# A nanobody against a DUF3237 domain protein

A tryptophan sits in a loop just past the end of a helix in the DUF3237 domain-containing protein from Pseudomonadota. That loop, the helix and the neighboring strands form the site considered here, and the binder is a nanobody of 124 residues. All structures and binding changes described are computed, and none has been confirmed by measurement.

Target sequence: MTCPDNARPTLIKRLDIEVDIAPALTLGEVAEGTRMNYPITGGRFTLFCPSTEQINGTVMPGGYDYFLEMADATGRLDAVYSLMTDAGELINIRNQGWLTLTAEGQLQVKAGIWPVARKDYLCRCSPVLQAARGRLNWLNTAVLIGEVDYPSDSKVMIRCYALA

Starting nanobody: QVQLQESGGGLEQAGDSLRLSCAASGLTVSNYDMGWFRQAPGKEREFVAYIFWKSDTIYYTNSVKGRFTISRDNAKNTVYLQMNSLKPEDTAVYYCARESEDSKSLFGLRRLYWGQGTQVTVSS

A model of the two together, with the target as the first chain:
């Protein structure tokens, strides 16, 4: 098969998550860098289903982002937690991603400033979800990519998309 | 004990020059990442200039590039900030800082050690 043009794939919105976090529980330096566990304390989400239905719910407390700051200042996100639809359906999520900062952003964080301006960080993720058979079964084979933003030091915004 | 003491602040007019000094005791300045930070009233503290000891790499915040120069004098164990072409928006308390010991972490157990600060006021 040959593609003669520069056509781009289309992205379809599938999931928005607003996650509340508490200050990190710092494990400390490990072989890979500095490990910090951010407790997940709540939040809300919206699923944008293939059926065009929107399903809302809450982020369950009790999970963690097992965040790793590598020696070169690269951040590795590894969040493990659950979501609950307003109808009582449980969804498991493991969200891995990467956070990088500009040189300017790194210096501001050294000065104790976080979040830094949007131009000074880039954060992308690839969440994997698990749901029971039923109306949410499509999540089990969804391949998602997401954009992560930090509106404050206690809240994380995640917007996720699938290929069309 | 380790101490950083800033000096050289004062009242200046726009367009003037001023040199800040940071004398260190209890450490050798050429063995640490060192920097100048400032805090204007009602604003967050921001970095101004920073020198990384291993590479001698120097960074400046965009608003001071070409006007400010960070340097060090190893014989006097002192870090300087030469501020030329001062503007009213340079008005702030200026702090000398060094990186904490072995930790290079940005988000973890990272603390900069600060001096007491020196006031710089620039009138139009």
């Amino acid at each position: 098969m040959t593609c003669p043009d520069n056509a781009r794939p289309t992205l379809i919105k599938r999931l928005d998550i607003e996650v509340d976090i508490a200050p990190a529980l710092t494990l400390g330096e490990v072989a890979e860098g500095t490990r910090m566990n951010y407790p997940i304390t709540g939040g809300r989400f919206t699923l944008f289903c293939p059926s065009t239905e929107q399903i809302n719910g809450t982020v369950m407390p009790g999970g963690y982002d097992y965040f790793l700051e590598m020696a070169d200042a690269t951040g590795r996100l590894d969040a493990v937690y659950s979501l609950m639809t307003d109808a009582g359906e449980l969804i498991n999520i493991r969200n891995q991603g990467w956070l990088t900062l500009t040189a300017e952003g790194q210096l501001q964080v050294k000065a104790g400033i976080w979040p830094v301006a949007r131009k000074d960080y880039l954060c992308r993720c690839s969440p994997v979800l698990q749901a029971a058979r039923g109306r949410l079964n499509w999540l089990n084979t969804a391949v998602l990519i997401g954009e992560v933003d930090y509106p404050s030091d206690s809240k994380v915004m995640i917007r996720c998309y699938a290929l069309a | 004990q380790v101490q950083l003491q800033e000096s050289g602040g004062g009242l200046e007019q726009a367009g003037d020059s001023l040199r800040l000094s940071c004398a260190a005791s209890g450490l050798t300045v050429s063995n640490y990442d060192m920097g100048w930070f400032r805090q204007a009233p009602g604003k967050e503290r921001e970095f101004v200039a920073y020198i990384f000891w291993k590479s001698d790499t120097i960074y400046y915040t965009n608003s001071v590039k070409g006007r400010f120069t960070i340097s060090r004098d190893n014989a006097k164990n002192t870090v300087y900030l030469q501020m030329n072409s001062l503007k009213p928006e340079d008005t702030a308390v200026y702090y000398c800082a060094r990186e904490s010991e072995d930790s290079k972490s940005l988000f973890g157990l990272r603390r900069l050690y600060w001096g007491q600060g020196t006031q710089v006021t620039v009138s139009s």

Residues are numbered sequentially along each chain, without an antibody numbering scheme. Each candidate is built from and compared with the working design, the best one so far.

## CDR3 between the strands and the helix

The first candidate changes leucine 109 to glycine in the binder's CDR3, and the predicted binding verdict is favorable. The starting nanobody has no reliable docked position, whereas this one can be placed on the target. Gly109 makes no lasting contact, so the benefit may be indirect: glycine removes bulk and allows backbone turns that leucine resists. This becomes the working design.

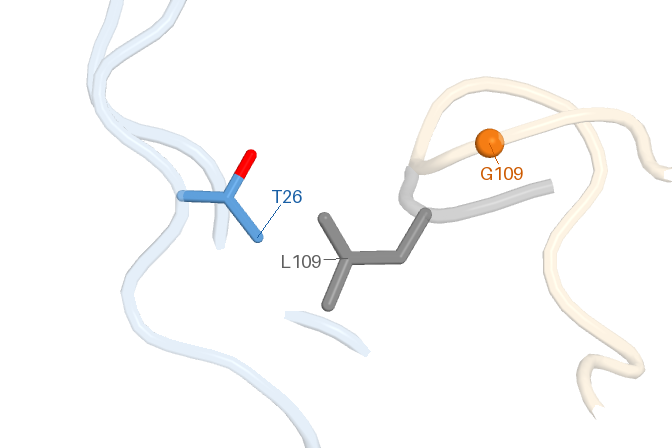
Leucine 109 to glycine near target Thr26, with the old side chain in gray, the new residue in orange and target residues in blue. Here and below, any dashes link polar atoms that lie close in one sampled model; the description keeps to bonds found in a majority of the models.

With glycine 108 to alanine, arginine 111 to glycine and leucine 112 to phenylalanine together, predicted affinity increases. Binder position 108 goes from grazing target Met36 and Glu69 to packing on Met36. Gly111 brushes target Lys110, where the arginine had no stable contact, and Phe112 lies against target Lys110 and Ala111 as the leucine did.

Elsewhere, binder Phe47 gains a backbone hydrogen bond to target Gln108 and binder Leu106 settles against target Glu69, while binder Arg110 loses its packing on target Lys110. The loop seems to fit more closely, although no single mutation can take the credit. All three are carried forward.

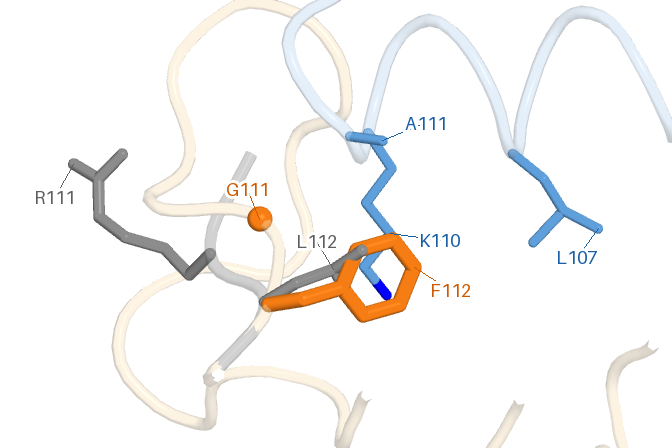
Leucine 112 to phenylalanine and arginine 111 to glycine, beside target Leu107, Lys110 and Ala111.

Changing isoleucine 58 to threonine in CDR2 and arginine 110 to proline in CDR3 raises the predicted affinity. Neither position holds a steady contact before or after, but binder Tyr59 now packs on Glu104 of the target helix. Proline may stiffen the loop, or threonine may adjust its neighbor Tyr59; the contacts cannot separate these explanations. Both mutations join the working design.

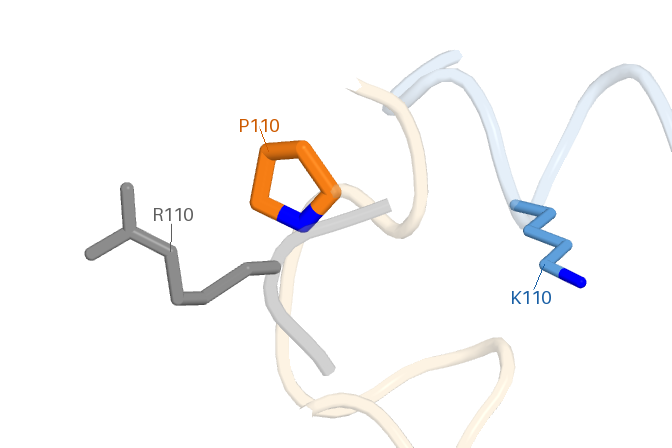
Arginine 110 to proline in the binder, near target Lys110.

The candidate with serine 105 to alanine is predicted to bind comparably to the working design. This CDR3 serine packs on target Thr34 and hydrogen bonds to target Glu69. Alanine keeps the packing but lacks the hydroxyl for the bond, and binder Phe107 also stops packing on Glu69. The bond apparently adds little, perhaps because water is an equally good partner for both groups. The working design is unchanged.

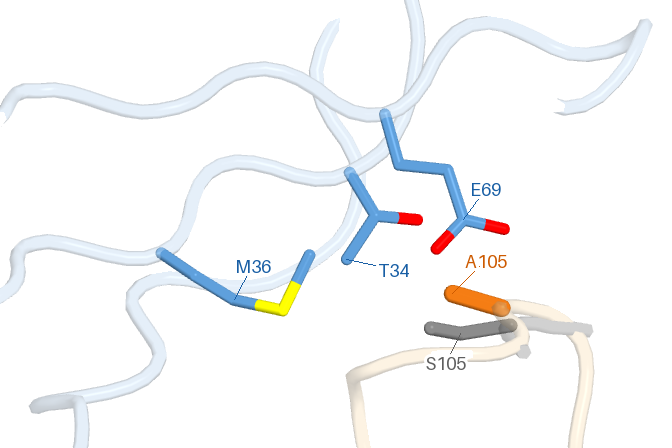
Serine 105 to alanine, with target Thr34, Met36 and Glu69.

## CDR2 and the flanks of CDR3

For serine 55 to aspartate with glycine 111 to serine, the prediction is, in short, much worse. The model can no longer place the binder with confidence. In the working design, Ser55 of CDR2 has no stable contact, while Gly111 forms a backbone-to-backbone hydrogen bond with target Lys110. A side chain at 111 could disturb that close approach, but the new charge at 55 may also contribute. The pair is discarded.

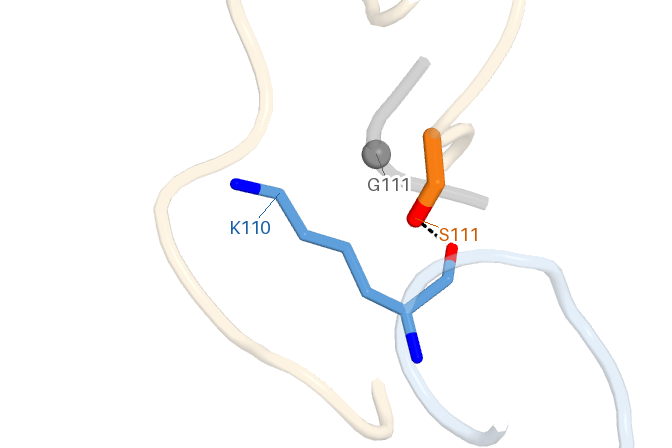
Glycine 111 to serine, next to target Lys110.

The predicted verdict on alanine 108 to isoleucine is sharply worsened binding. In the working design, this CDR3 alanine only skims target Thr26, Thr34 and Met36. Isoleucine packs against all of them, yet binder Tyr59 loses its contact with target Glu104. A bulky branched side chain may prop the loop up and shift the rest of the nanobody, so added local contact need not help the whole interface. Alanine stays.

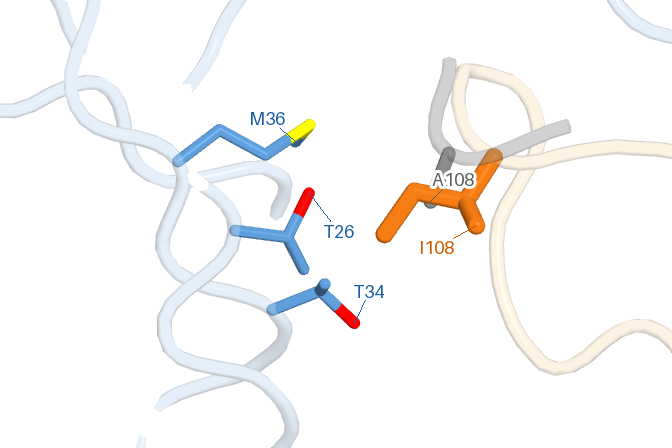
Alanine 108 to isoleucine, facing target Thr26, Thr34 and Met36.

Looking at tyrosine 50 to phenylalanine with lysine 104 to asparagine, the computed verdict is strongly unfavorable. No dependable complex emerges. In the working design, Tyr50 of CDR2 rests on Leu107 of the target helix, and Lys104 of CDR3 lightly touches target Glu29 and Glu69. The candidate removes both a hydroxyl and a positive charge near acidic residues. Either loss could matter, and neither mutation is kept.

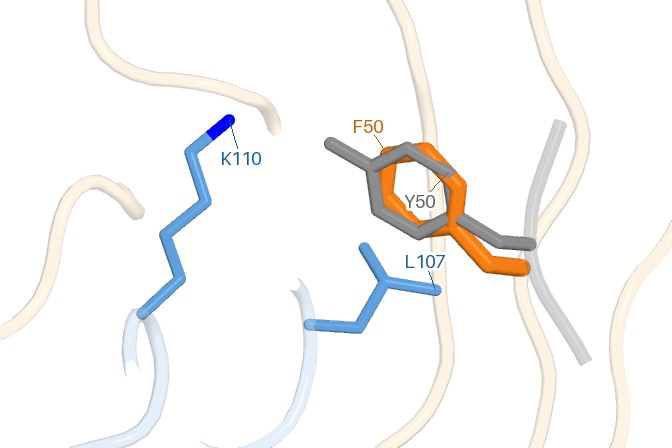
Tyrosine 50 to phenylalanine, beside target Leu107 and Lys110.

When tyrosine 50 to phenylalanine is paired with glycine 109 to glutamate, affinity is expected to fall steeply. Again the binder's placement is uncertain. Phenylalanine could in principle still pack on target Leu107, but its presence in both candidates suggests that the tyrosine hydroxyl may have a role. It is not tested alone, however, and glutamate puts bulk back at binder position 109, where removing leucine helps. The working design keeps Tyr50 and Gly109.

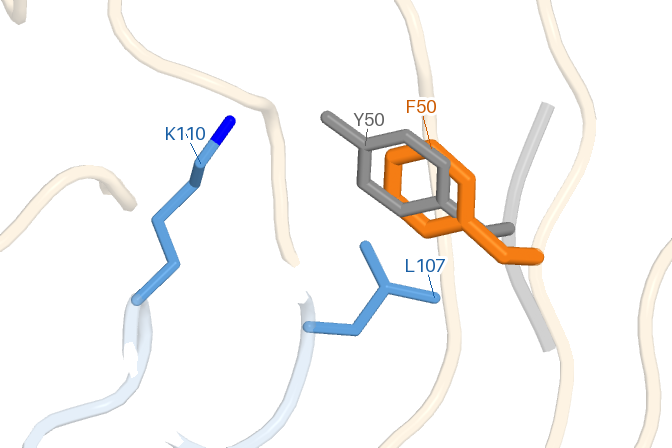
Tyrosine 50 to phenylalanine in this pairing, with target Leu107 and Lys110.

Serine 103 to lysine together with serine 105 to alanine raises the predicted affinity. Binder Ala105 packs on target Thr34 and Glu69, giving up the serine's hydrogen bond, and binder Phe107 loses its packing on Glu69. Because the alanine alone is neutral in the same background, the gain appears to need Lys103, by itself or in combination.

Neither serine nor lysine at this CDR3 position contacts the target steadily. Longer-range attraction to the target's glutamates is possible, but the contacts do not show it. Both mutations enter the working design.

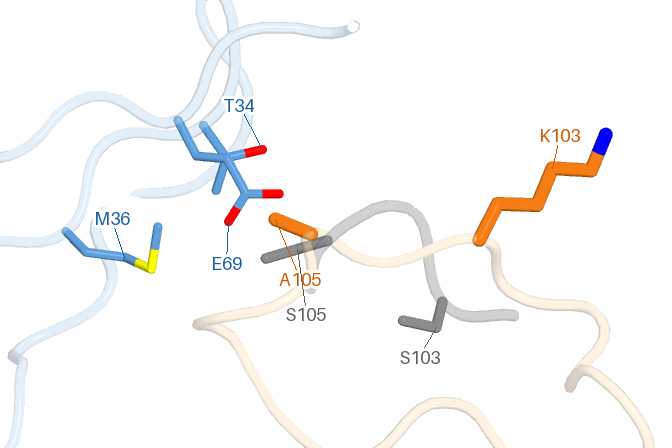
Serine 105 to alanine and serine 103 to lysine, with target Thr34, Met36 and Glu69.

## Around the end of the target helix

The candidate with phenylalanine 112 to tyrosine is predicted to be a much weaker binder than the working design. Both rings pack on target Lys110 and Ala111, but with tyrosine the backbone hydrogen bond between binder Phe47 and target Gln108 disappears. The added hydroxyl needs room and a polar partner, and accommodating it may nudge the framework off the helix. Phenylalanine is retained.

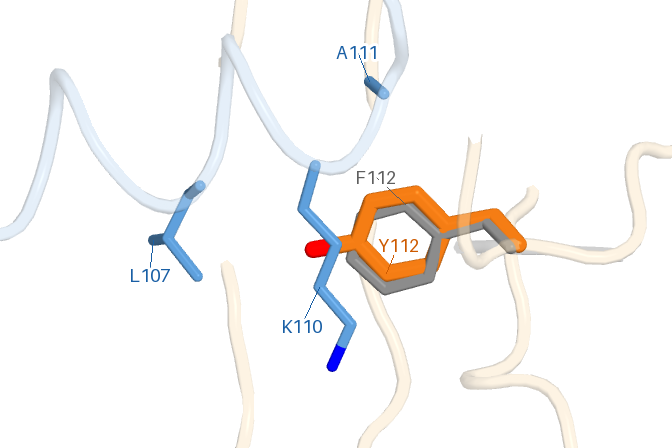
Phenylalanine 112 to tyrosine, against target Leu107, Lys110 and Ala111.

Glutamate 99 to isoleucine comes out far worse in the prediction. Binder Glu99, at the base of CDR3, forms a salt bridge with target Lys110. Isoleucine cannot pair with that charge, and the candidate has no trustworthy binding position. As this mutation is made alone, it is good evidence that the acid helps anchor the modelled complex. Glu99 stays.

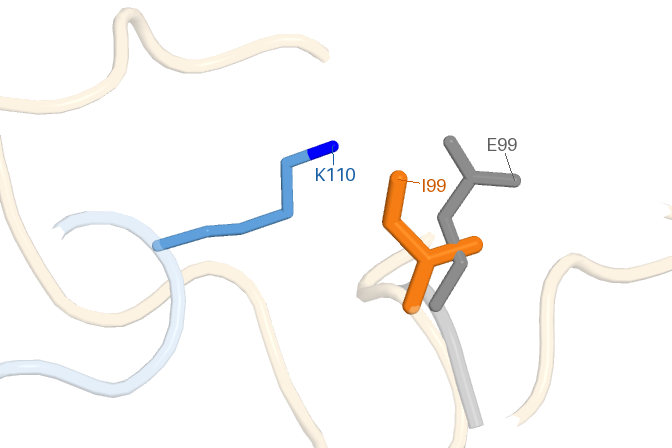
Glutamate 99 to isoleucine, opposite target Lys110.

With serine 100 to aspartate, glycine 111 to lysine and phenylalanine 112 to tyrosine, computed binding worsens greatly. The docking becomes unreliable. Binder Ser100 has no regular contact to lose, but the other mutations alter residues that lie on the helix end, and Lys111 would bring a positive charge near target Lys110. Tyr112 is already damaging alone, so the effects of the other two remain unresolved. None is adopted.

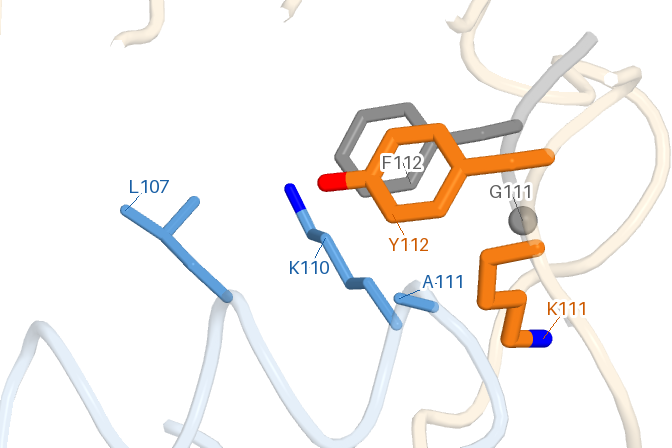
Phenylalanine 112 to tyrosine and glycine 111 to lysine, near target Leu107, Lys110 and Ala111.

For leucine 106 to arginine with proline 110 to methionine, the predicted verdict is very unfavorable. No convincing placement is found. In the working design, binder Leu106 packs among target Glu69, Gln106, Val109 and Lys110, and its backbone hydrogen bonds to Glu69. Binder Pro110 merely brushes target Lys110 and Gly112. A long charged arginine may fit poorly in the leucine's space, while losing proline may loosen the loop. Both mutations are dropped.

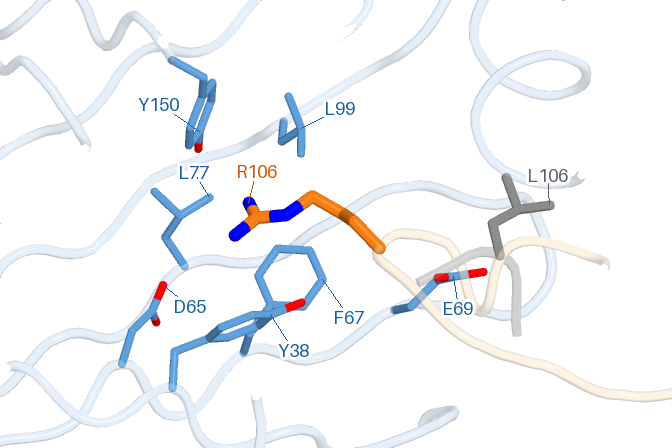
Leucine 106 to arginine, laid onto the earlier design's pose, with target residues including Tyr38, Phe67, Glu69 and Leu99.

Given glycine 109 to alanine and glycine 111 to methionine, affinity will probably decrease by a large margin. Binder Ala109 lacks the glycine's faint contact with target Lys110. Met111 keeps the backbone hydrogen bond to that lysine and adds packing against it, but binder Phe47 loses its bond to target Gln108. Side chains at these positions may reshape the loop, though the blame cannot be divided. Both glycines remain.

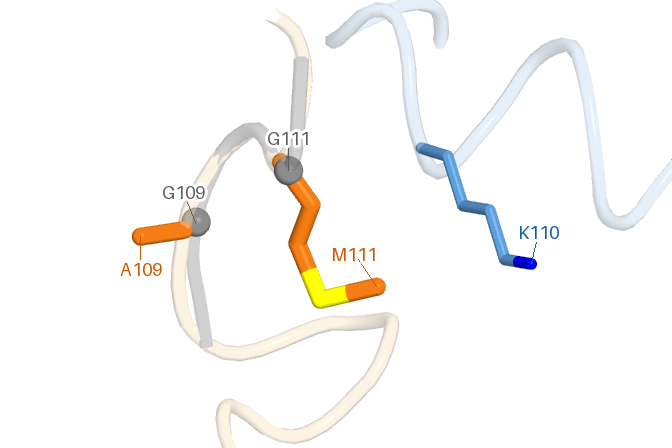
Glycine 111 to methionine and glycine 109 to alanine, beside target Lys110.

Combining asparagine 31 to threonine with phenylalanine 112 to tyrosine lowers the predicted affinity substantially. Position 31, in CDR1, makes no persistent contact with either side chain. Tyr112 still packs on target Lys110 and Ala111, and the bond from binder Phe47 to target Gln108 is again lost. This repeats the behavior of the tyrosine alone, with no sign of rescue by threonine, and the pair is set aside.

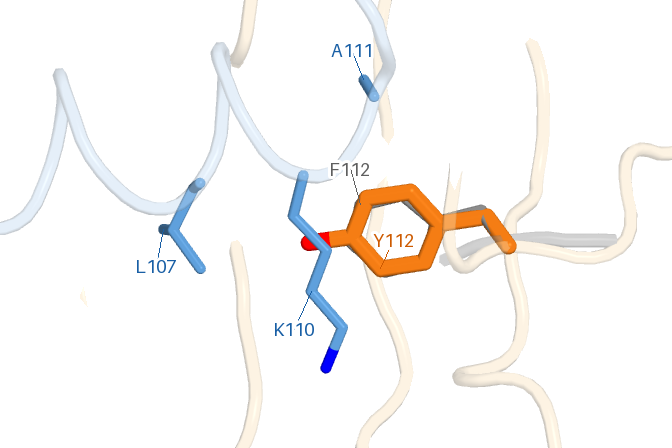
Phenylalanine 112 to tyrosine in this combination, with target Leu107, Lys110 and Ala111.

## Loop backbones and their target partners

The candidate with aspartate 56 to glycine is expected to bind far more weakly than the working design. Neither residue at this CDR2 position has a steady target contact, so the contacts do not explain the result. Glycine might make the loop too mobile, but that is conjecture. Asp56 is kept.

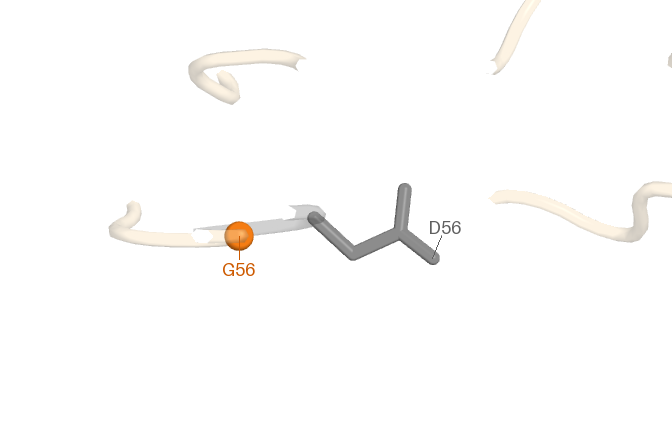
Aspartate 56 to glycine, with no target residue close enough to be drawn.

Glycine 111 to serine, made alone, is much worse by prediction. The backbone hydrogen bond to target Lys110 survives, but binder Leu106 no longer packs on target Glu69. Even a small side chain thus seems to disturb another part of CDR3. A need for glycine's backbone freedom would fit the other candidates that place serine, lysine or methionine here, as well as the gain that accompanies removal of the original arginine. Gly111 stays.

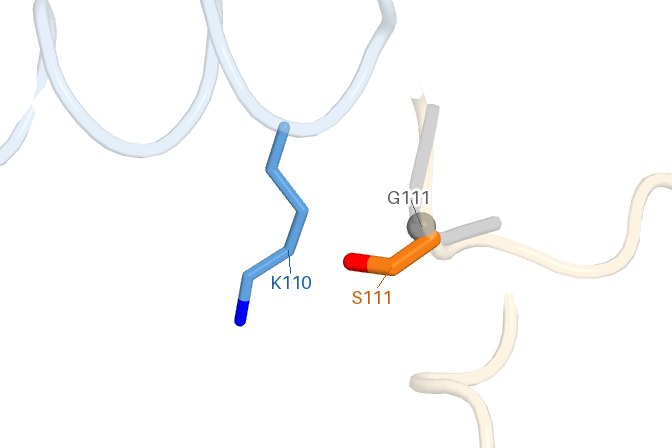
Glycine 111 to serine as a single mutation, next to target Lys110.

The computed verdict on leucine 106 to threonine is greatly worsened binding. Threonine keeps the backbone hydrogen bond to target Glu69, adds another hydrogen bond to it, and still packs on target Gln106 and Val109. It loses the leucine's packing on Glu69 and Lys110, and the new bond apparently cannot compensate for this poorer filling. Together with the arginine candidate, this suggests that the space suits a nonpolar side chain of leucine's size. Leucine is retained.

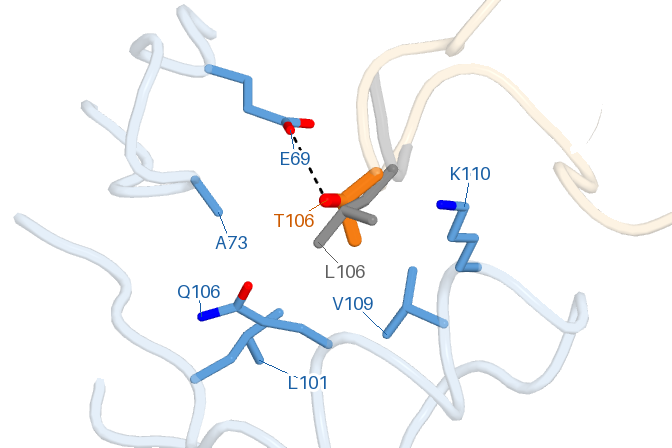
Leucine 106 to threonine, among target Glu69, Ala73, Leu101, Gln106, Val109 and Lys110.

## The whole interface

The best design overall is the working design established by serine 103 to lysine and serine 105 to alanine. It also carries Thr58, Ala108, Gly109, Pro110, Gly111 and Phe112. It is predicted to bind far better than the starting nanobody, although confidence in its modelled interface is only moderate.

Final nanobody: QVQLQESGGGLEQAGDSLRLSCAASGLTVSNYDMGWFRQAPGKEREFVAYIFWKSDTTYYTNSVKGRFTISRDNAKNTVYLQMNSLKPEDTAVYYCARESEDKKALFAGPGFYWGQGTQVTVSS

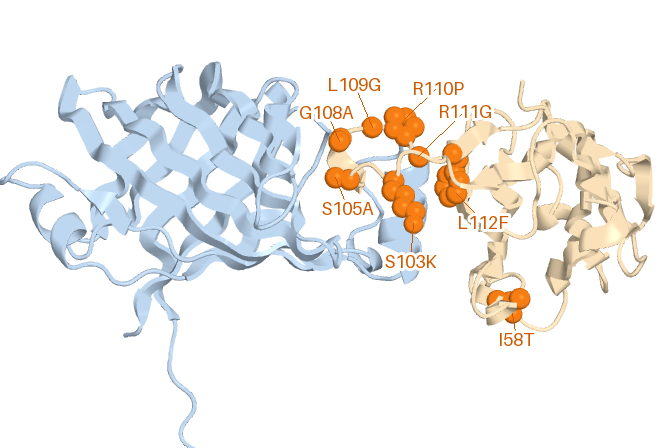
The whole final complex, with the target in pale blue, the binder in pale orange and the side chains that differ from the start as orange spheres.

The predictions favor a nonpolar CDR3 tip between the target's strands and helix. Binder Leu106 fills the space beside target Val109, while binder Phe107, which no candidate alters, packs on target Met36, Phe67, Leu99, Leu101, Val109 and Trp114. Both residues hydrogen bond through their backbones to target Glu69. Small side chains suit the flanking binder positions 105 and 108.

Along the helix, the favored partners are mostly aromatic. Binder Tyr59 covers target Ala103 and Glu104, binder Phe47 and Tyr50 meet target Leu107, and binder Phe37, Phe112 and Trp114 gather at target Ala111. Hydrogen bonds join binder Thr61 to target Glu104 and binder Phe47 to target Gln108. Target Lys110 is best met by an acid at binder position 99, a glycine backbone at 111 and a phenylalanine ring at 112.

The predictions also favor keeping binder Asp56, Lys103, Gly109 and Pro110, despite little or no direct contact, though the evidence for Lys103 and Pro110 comes only from combined mutations. They argue against losing the acid at 99, placing a short polar residue at 106, adding bulk at 108, putting a side chain at 111 or adding a hydroxyl to the ring at 112.